# Fitting a nanobody to a perlucin-like protein

The surface this nanobody covers on the perlucin-like protein of the oyster Saccostrea cucullata joins one face of a helix to two loops and a neighbouring strand. It offers a mixture of hydrophobic side chains, charged groups and exposed backbone.

Target sequence: CSFISLSMYQNTCSQLHSKLAEPMTIEEARFLISYSHTLGHSYWLGISDHVLEGRWEYSSTQTAIKFDMFFPGQPTTGTSENCMIMWYPHGNEWGDEVCSYSYHFVCEQDQTGPANVIG

Starting nanobody: QVQLQESGGGLVQAGGSLRLSCKASGIIFDLTSMTWYRQAPGKERELVALINIVDITYTVDSVKGRFTISRDNVQNTVYLEMNNLKPEDTAVYYCNARDALRMKDYWGQGTQVTVSS

Structure prediction before any mutation:
Amino acid sequence: CSFISLSMYQNTCSQLHSKLAEPMTIEEARFLISYSHTLGHSYWLGISDHVLEGRWEYSSTQTAIKFDMFFPGQPTTGTSENCMIMWYPHGNEWGDEVCSYSYHFVCEQDQTGPANVIG
Amino acid sequence: QVQLQESGGGLVQAGGSLRLSCKASGIIFDLTSMTWYRQAPGKERELVALINIVDITYTVDSVKGRFTISRDNVQNTVYLEMNNLKPEDTAVYYCNARDALRMKDYWGQGTQVTVSS
Repeated sequence: CSFISLSMYQNTCSQLHSKLAEPMTIEEARFLISYSHTLGHSYWLGISDHVLEGRWEYSSTQTAIKFDMFFPGQPTTGTSENCMIMWYPHGNEWGDEVCSYSYHFVCEQDQTGPANVIG
Repeated sequence: QVQLQESGGGLVQAGGSLRLSCKASGIIFDLTSMTWYRQAPGKERELVALINIVDITYTVDSVKGRFTISRDNVQNTVYLEMNNLKPEDTAVYYCNARDALRMKDYWGQGTQVTVSS
């Protein structure tokens, strides 16, 4: 396990022609919650609110989330927890967490191609 | 037009059991996490138990092993089975529904549970 920021997890997934999992449908979210819970760990998602606090965006498209699976009381207020995690103690429902903390992650294959890199 | 109606509360002696029900309408029940909260007089409302859209459950430590949450997706009803009740379980119990698509919480009116010593 490594102590890298969320952007480094995105980079790791990109090297596999993938991206951090971004559940854009309830069906995807349902699958990820169920599967990750059977694996017994907390997992990062490719969702953050770094650009505007409280506006959670998918990393690949930089568009606002269309739904949420937040556990009650999540997200917490403040600017230090800007990355989205499926938190195992809460049944892998969503919560915000400090982006630099180390957790497991899921790479998902992009059916339309790899995530765009601006630069 | 979302409606949550709790029932099953009442007065019970310590060590007894109650089963709370919450019937929901106006929501897409399959896309909804259902939660029971409680609020004792002079205290903040606190989470008791949750069942999510894939039926994974969570219960707080203070009631773990005594309370069980379950749901019936045909009847659009969530249940809280409360066993071995203690006076500190006395509270108004509220049903909450989290609609993932609307990103909103909906609340019932509450049902009183009173546990006498």

All structures and outcomes here are computed predictions about the binding interface, not measurements. Residues are numbered sequentially along each chain, without an antibody numbering scheme. Each round makes substitutions in the working design, the best nanobody so far, and is compared with it.

## What does R98E do in CDR3?

Predicted binding is reduced. Binder R98 forms a salt bridge with target D68, whereas glutamate puts a negative charge beside that aspartate. The backbone hydrogen bond between binder A100 and target D68 also disappears, suggesting that repulsion disturbs the neighbouring loop. R98 stays.

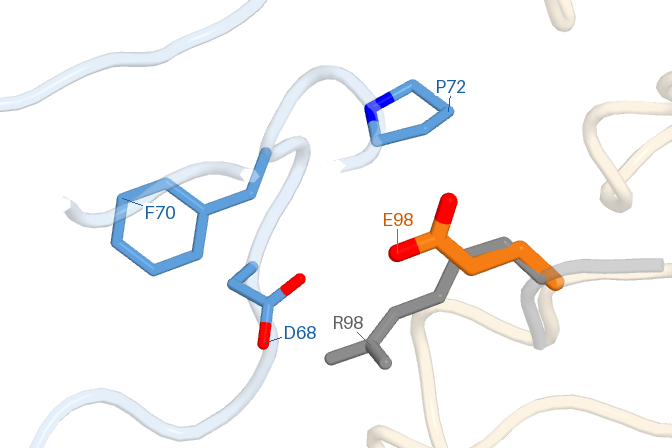
R98E near target D68, F70 and P72, with the old side chain gray, the new one orange and target residues blue. In every panel, a dashed line is a polar contact in that particular model; the text follows the consensus of the predictions, so the two can differ.

## How does S33Y/L50P/A100G fare?

It ranks far lower, and the nanobody cannot be placed reliably. Beforehand, binder S33 hydrogen-bonds to target E93, L50 rests against target F71 and P72, and A100 bonds to the backbone of target D68. Tyrosine's bulk, proline's backbone constraint or glycine's flexibility could each upset this arrangement.

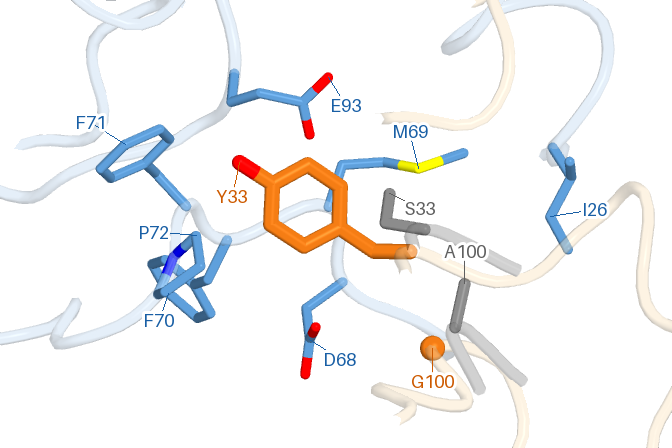
S33Y and A100G with target I26, D68, F71, P72 and E93.

## What follows from I53L/Y58D in CDR2?

The pair is predicted to be damaging. Leucine keeps isoleucine's contacts with target R30 and M69 and adds a backbone hydrogen bond to R30. Aspartate, however, gives up the tyrosine's packing against target F71 and only grazes P89 and H90. Binder L50 also loses target P72. Losing the aromatic contact may outweigh several gains elsewhere.

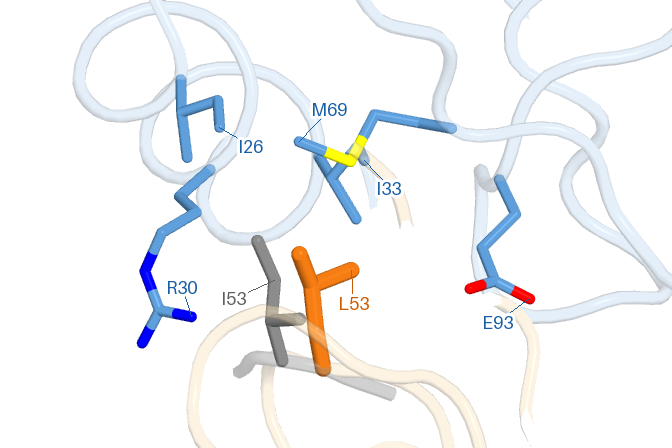
I53L beside target R30, I33 and M69.

## What happens with Y58F alone?

This substitution is predicted to be tolerated, with no clear gain, so Y58 stays. Phenylalanine lies against target F71 just as tyrosine does, which suggests that the ring matters more than its hydroxyl.

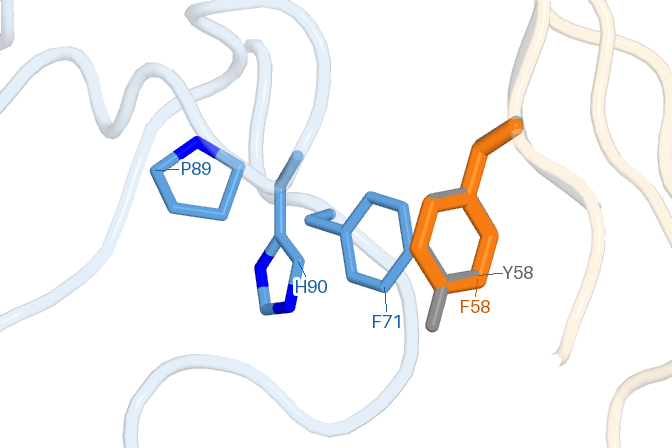
Y58F beside target F71, P89 and H90.

## Where does S33G/Y58H rank?

It ranks far lower, with no dependable model of the complex. Glycine removes the hydroxyl that bonds to target E93, and histidine offers target F71 a smaller, more polar ring. Either change could be responsible.

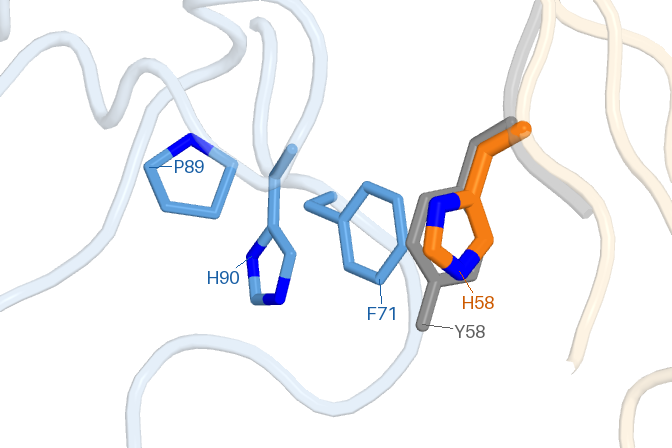
Y58H with target F71, P89 and H90.

## How does V54Y affect the interface?

Predicted binding is sharply reduced. Binder V54 sits against R30 and S34 on the target helix, and with tyrosine there the nanobody's placement becomes uncertain. A plausible reading is that this spot has no room for a large ring.

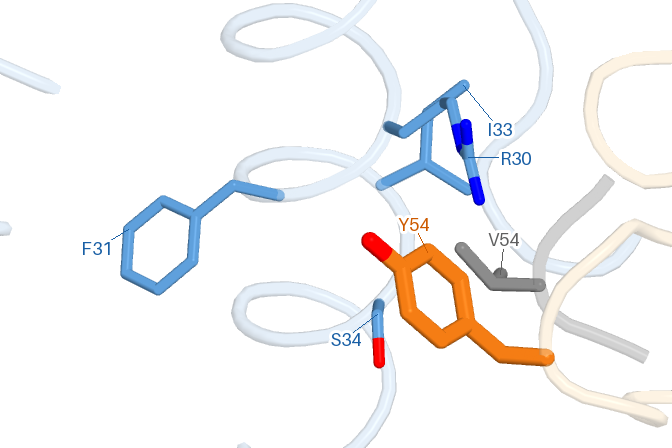
V54Y beside target R30, F31, I33 and S34.

## What comes of D30N/I56K?

The design ranks lower. Binder D30 has a backbone hydrogen bond with target R30, which asparagine only brushes. Lysine keeps isoleucine's contact with target H37 and reaches G91, while binder L47 loses target F71. Both substitutions make the binder more positive, which may be unwelcome near target R30.

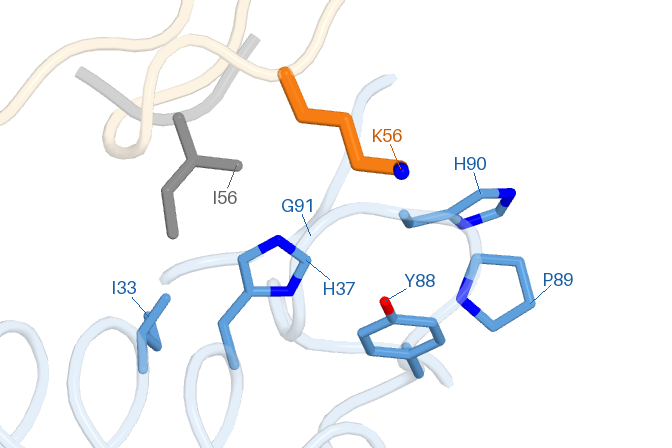
I56K among target I33, H37, H90 and G91.

## What does L50M change?

It is predicted to be advantageous and enters the working design. Methionine preserves leucine's packing against target F71 and P72 and extends to E93. Around it, binder T35 meets target P72, binder N52 hydrogen-bonds to target E93, and binder Y58 reaches target H90. The flexible, unbranched side chain may let the two surfaces settle together more closely.

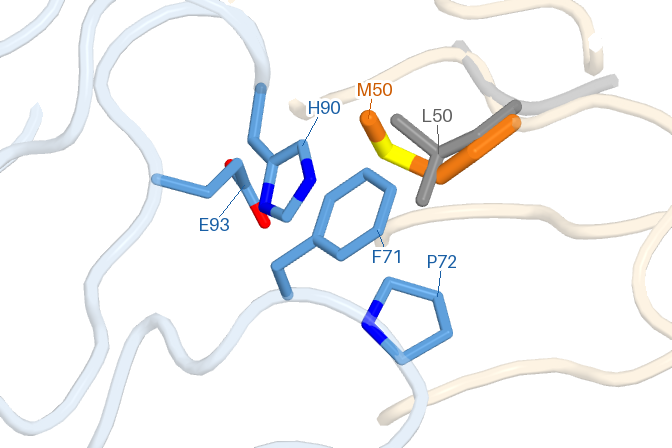
L50M with target F71, P72, H90 and E93.

## How does D30E/V54G compare?

Predicted binding is reduced. Glutamate retains the charge of binder D30 but loses its backbone hydrogen bond with target R30. Glycine leaves little of valine's contact with target R30 and S34, and binder T35 and M103 lose target P72 and I65, respectively. A looser fit along the helix is a likely contributor, although binder I56 gains target I33.

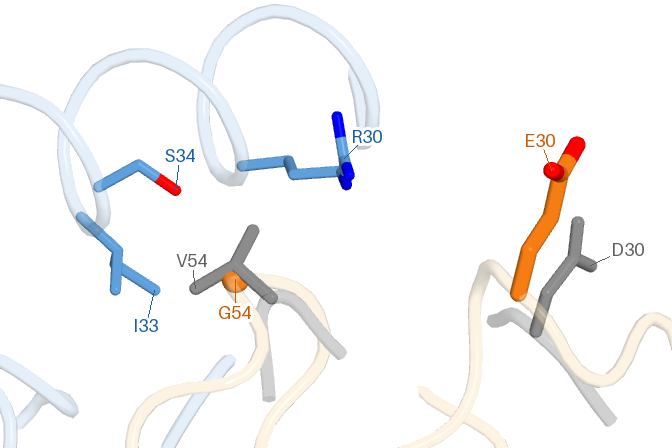
V54G and D30E near target R30, I33 and S34.

## What is the effect of D30V/I56L?

This round is predicted to be damaging. Valine at binder position 30 loses the backbone bond with target R30 and makes no lasting contact. Leucine covers target H37 and G91 as isoleucine now does. The contacts point toward position 30, but leucine's different branching could also carry a cost.

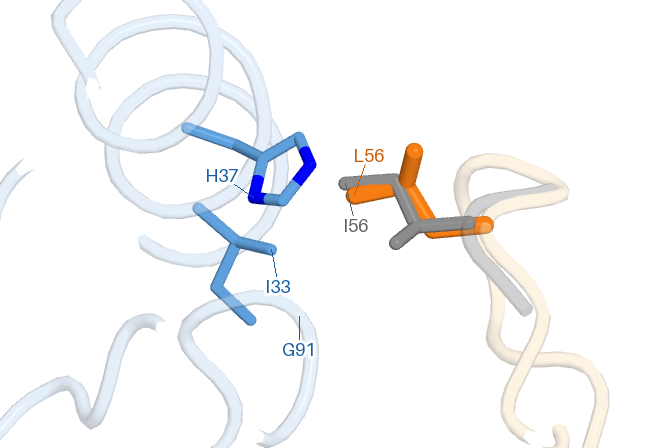
I56L beside target I33, H37 and G91.

## How does M103I fare in CDR3?

It ranks lower. Binder M103 stretches along the target loop from I65 to D68, while the shorter, branched isoleucine reaches only F67 and D68. Binder A100 also loses its backbone bond with target D68. Methionine's length appears to help seat CDR3 against this loop.

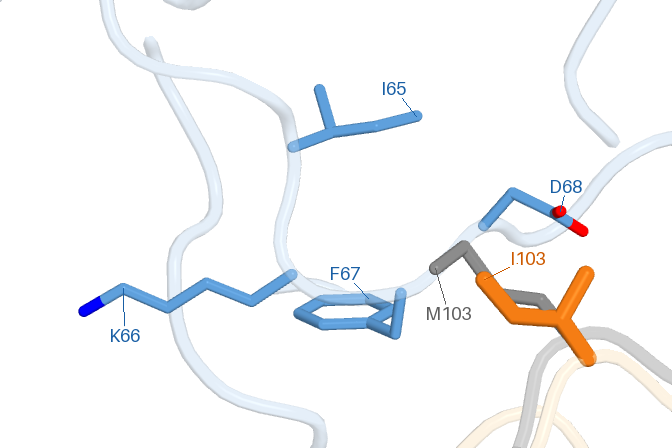
M103I along target I65, K66, F67 and D68.

## What happens with L31E/N52R?

Predicted binding is greatly reduced, and no trustworthy arrangement of the partners emerges. In the working design, L31 only skims target I26 and R30, while N52 nestles against target E93 and hydrogen-bonds to it. Arginine could complement that acid but may be too long for the space; the effect of E31 cannot be separated out.

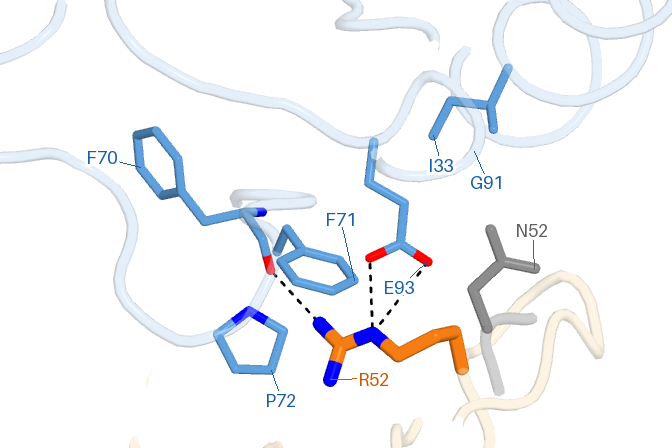
N52R among target F70, F71, G91 and E93.

## Where does D30E/I56R rank?

It ranks far lower. The original residues supply a backbone bond with target R30 and packing against target H37 and G91. Longer, charged replacements may fit poorly along the helix, but the complex is too uncertain to show their contacts.

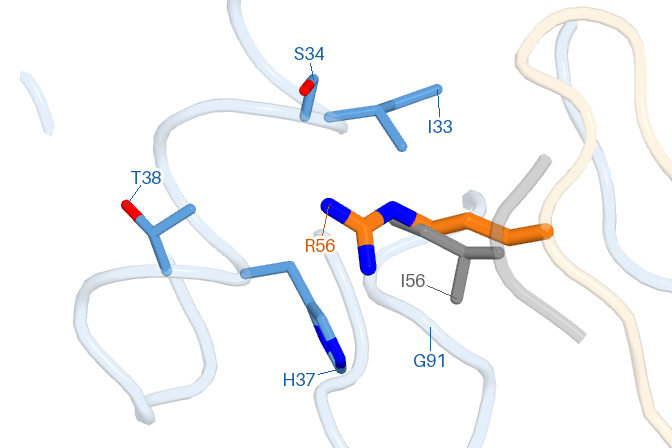
I56R near target S34, H37, T38 and G91.

## What does S33R/A100P do?

Predicted binding is improved, and both substitutions are carried forward alongside M50. Binder S33 by now makes only glancing contact with target M69 and E93. Arginine reaches farther, hydrogen-bonding to the backbone of target F70 and lying against P72.

Proline keeps alanine's backbone bond with target D68 and adds hydrophobic contact with I26. Its ring may also steady CDR3. Both new residues gain contacts, so neither can take sole credit.

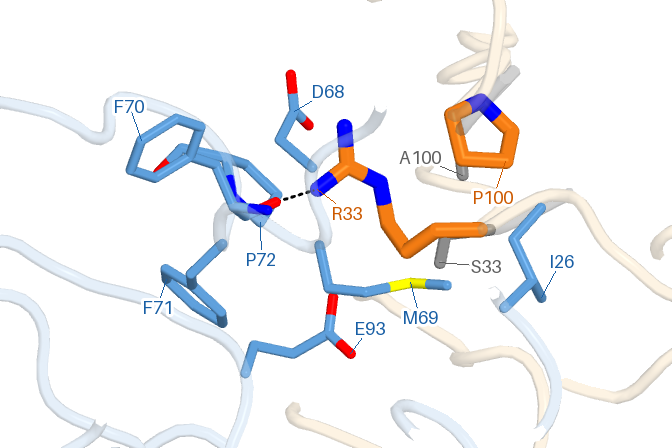
A100P and S33R with target I26, D68, F70 and P72.

## What comes of L31M in CDR1?

Predicted binding is essentially unchanged, and L31 stays. Leucine now rests against target I26, and methionine does the same. Either hydrophobic side chain seems adequate for this contact.

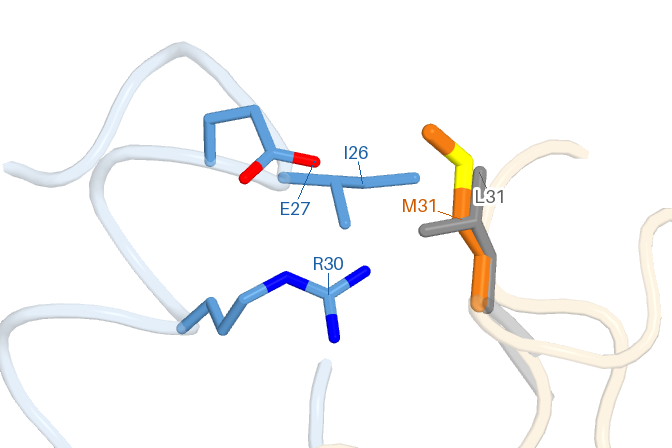
L31M beside target I26, E27 and R30.

## How does D30G/I56L compare?

The pair ranks lower. Glycine retains the backbone bond with target R30, leucine retains target H37 and G91, and binder R33 even gains a salt bridge with target E93. The contacts do not explain this result.

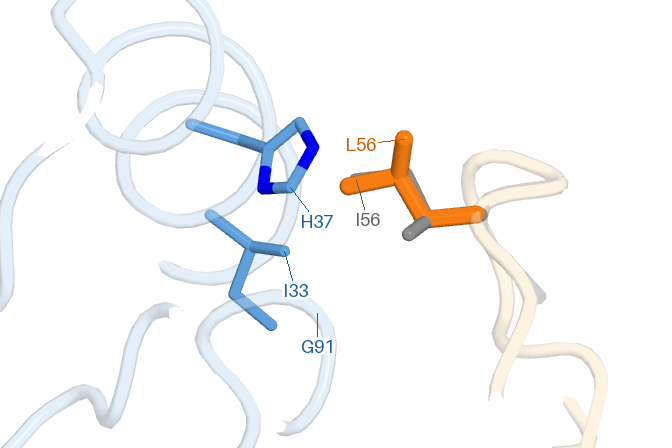
I56L with target I33, H37 and G91.

## What follows from D30Q/R33F/N52H?

The combination is predicted to be severely damaging, leaving the nanobody's position unresolved. All three original residues make hydrogen bonds: D30 through its backbone to target R30, R33 to target F70, and N52 to target G91 and E93. Phenylalanine's side chain cannot donate such a bond, and histidine has a different shape from asparagine, so several links may fail together.

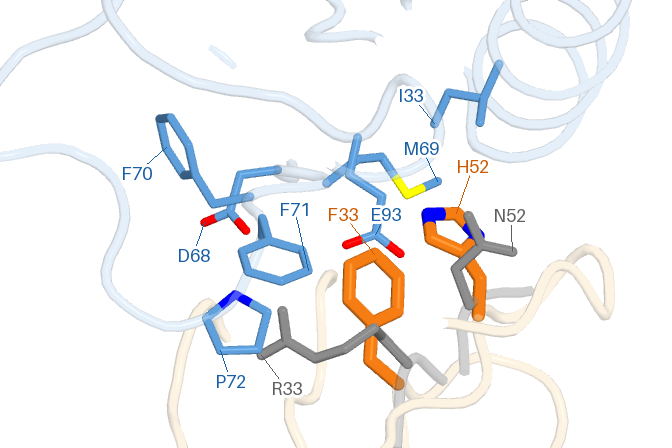
N52H and R33F near target M69, F70, P72 and E93.

## What is the effect of I53S/D55G/L101E?

The design ranks higher, and all three substitutions join the working design. Serine gives up isoleucine's packing against target R30 and M69, but keeps the backbone bond with R30 and adds another hydrogen bond to it. A small hydroxyl-bearing residue is a reasonable partner for that arginine.

Binder position 55 has no persistent target contact before or after, and E101 lies against target I26 as leucine does. Elsewhere, binder L31 gains target R30, while binder D30 and N52 lose their bonds to target R30 and G91, respectively. The serine bond may explain the gain, but glycine's flexibility or the relocated negative charge could contribute.

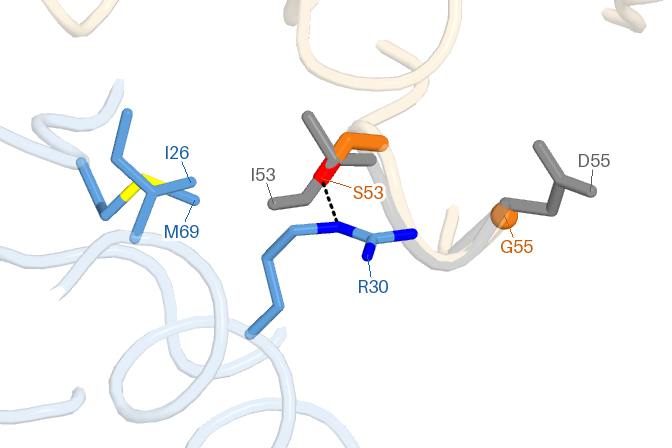
I53S and D55G with target I26, R30 and M69.

## How does T35R/N52D/V54G fare?

Predicted binding is greatly reduced, with no reliable placement on the target. Arginine may crowd the spot where binder T35 meets target P72. Aspartate replaces a hydrogen-bond partner of target E93 with a like charge, and glycine removes the side chain that rests on target R30 and S34. Any of these could contribute, and none is kept.

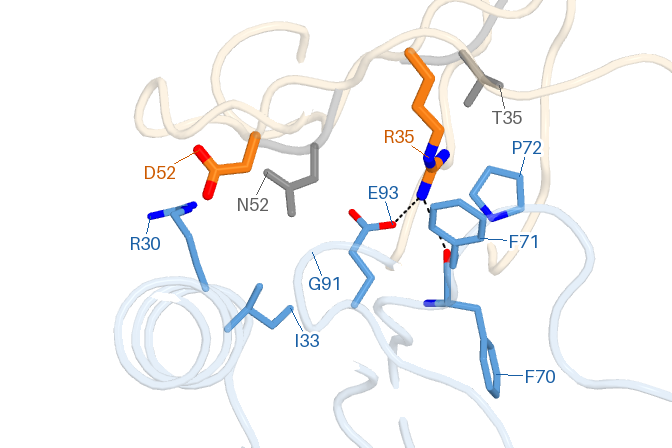
N52D and T35R among target F71, P72, G91 and E93.

## What does this target want from a binder?

The best design overall carries S33R/L50M/I53S/D55G/A100P/L101E. It ranks far higher than the starting nanobody, and its interface is predicted with confidence.

Final nanobody: QVQLQESGGGLVQAGGSLRLSCKASGIIFDLTRMTWYRQAPGKERELVAMINSVGITYTVDSVKGRFTISRDNVQNTVYLEMNNLKPEDTAVYYCNARDPERMKDYWGQGTQVTVSS

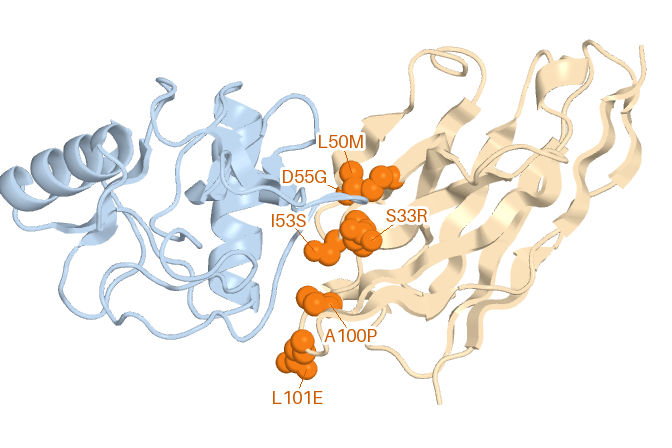
The whole final complex, with the target pale blue, the binder pale orange and side chains that differ from the start as orange spheres.

Along the target loop from K66 to D68, the predictions favor a positive binder R98 opposite the aspartate, a long hydrophobic M103, and a backbone hydrogen bond from position 100. Proline there is favored together with R33, which reaches the backbone of target F70.

Around target F71 and P72, they favor a largely hydrophobic cover made of binder T35, L47, a flexible M50 and either tyrosine or phenylalanine at 58. Next to this patch, a neutral binder N52 supplies a hydrogen bond to target E93.

Against the target helix, the favored binder has leucine or methionine at 31, a compact V54 and a hydrophobic I56. Binder S53 gives target R30 a polar partner, though its support comes only in company with G55 and E101.

The clearest things to avoid in the binder are a negative charge at 98, a bulky ring at 54 and a shorter, branched residue at 103, each predicted to reduce binding on its own. Every round that replaces binder D30, N52 or I56 also ranks lower, so the predictions favor keeping them, although none of the three is changed in isolation.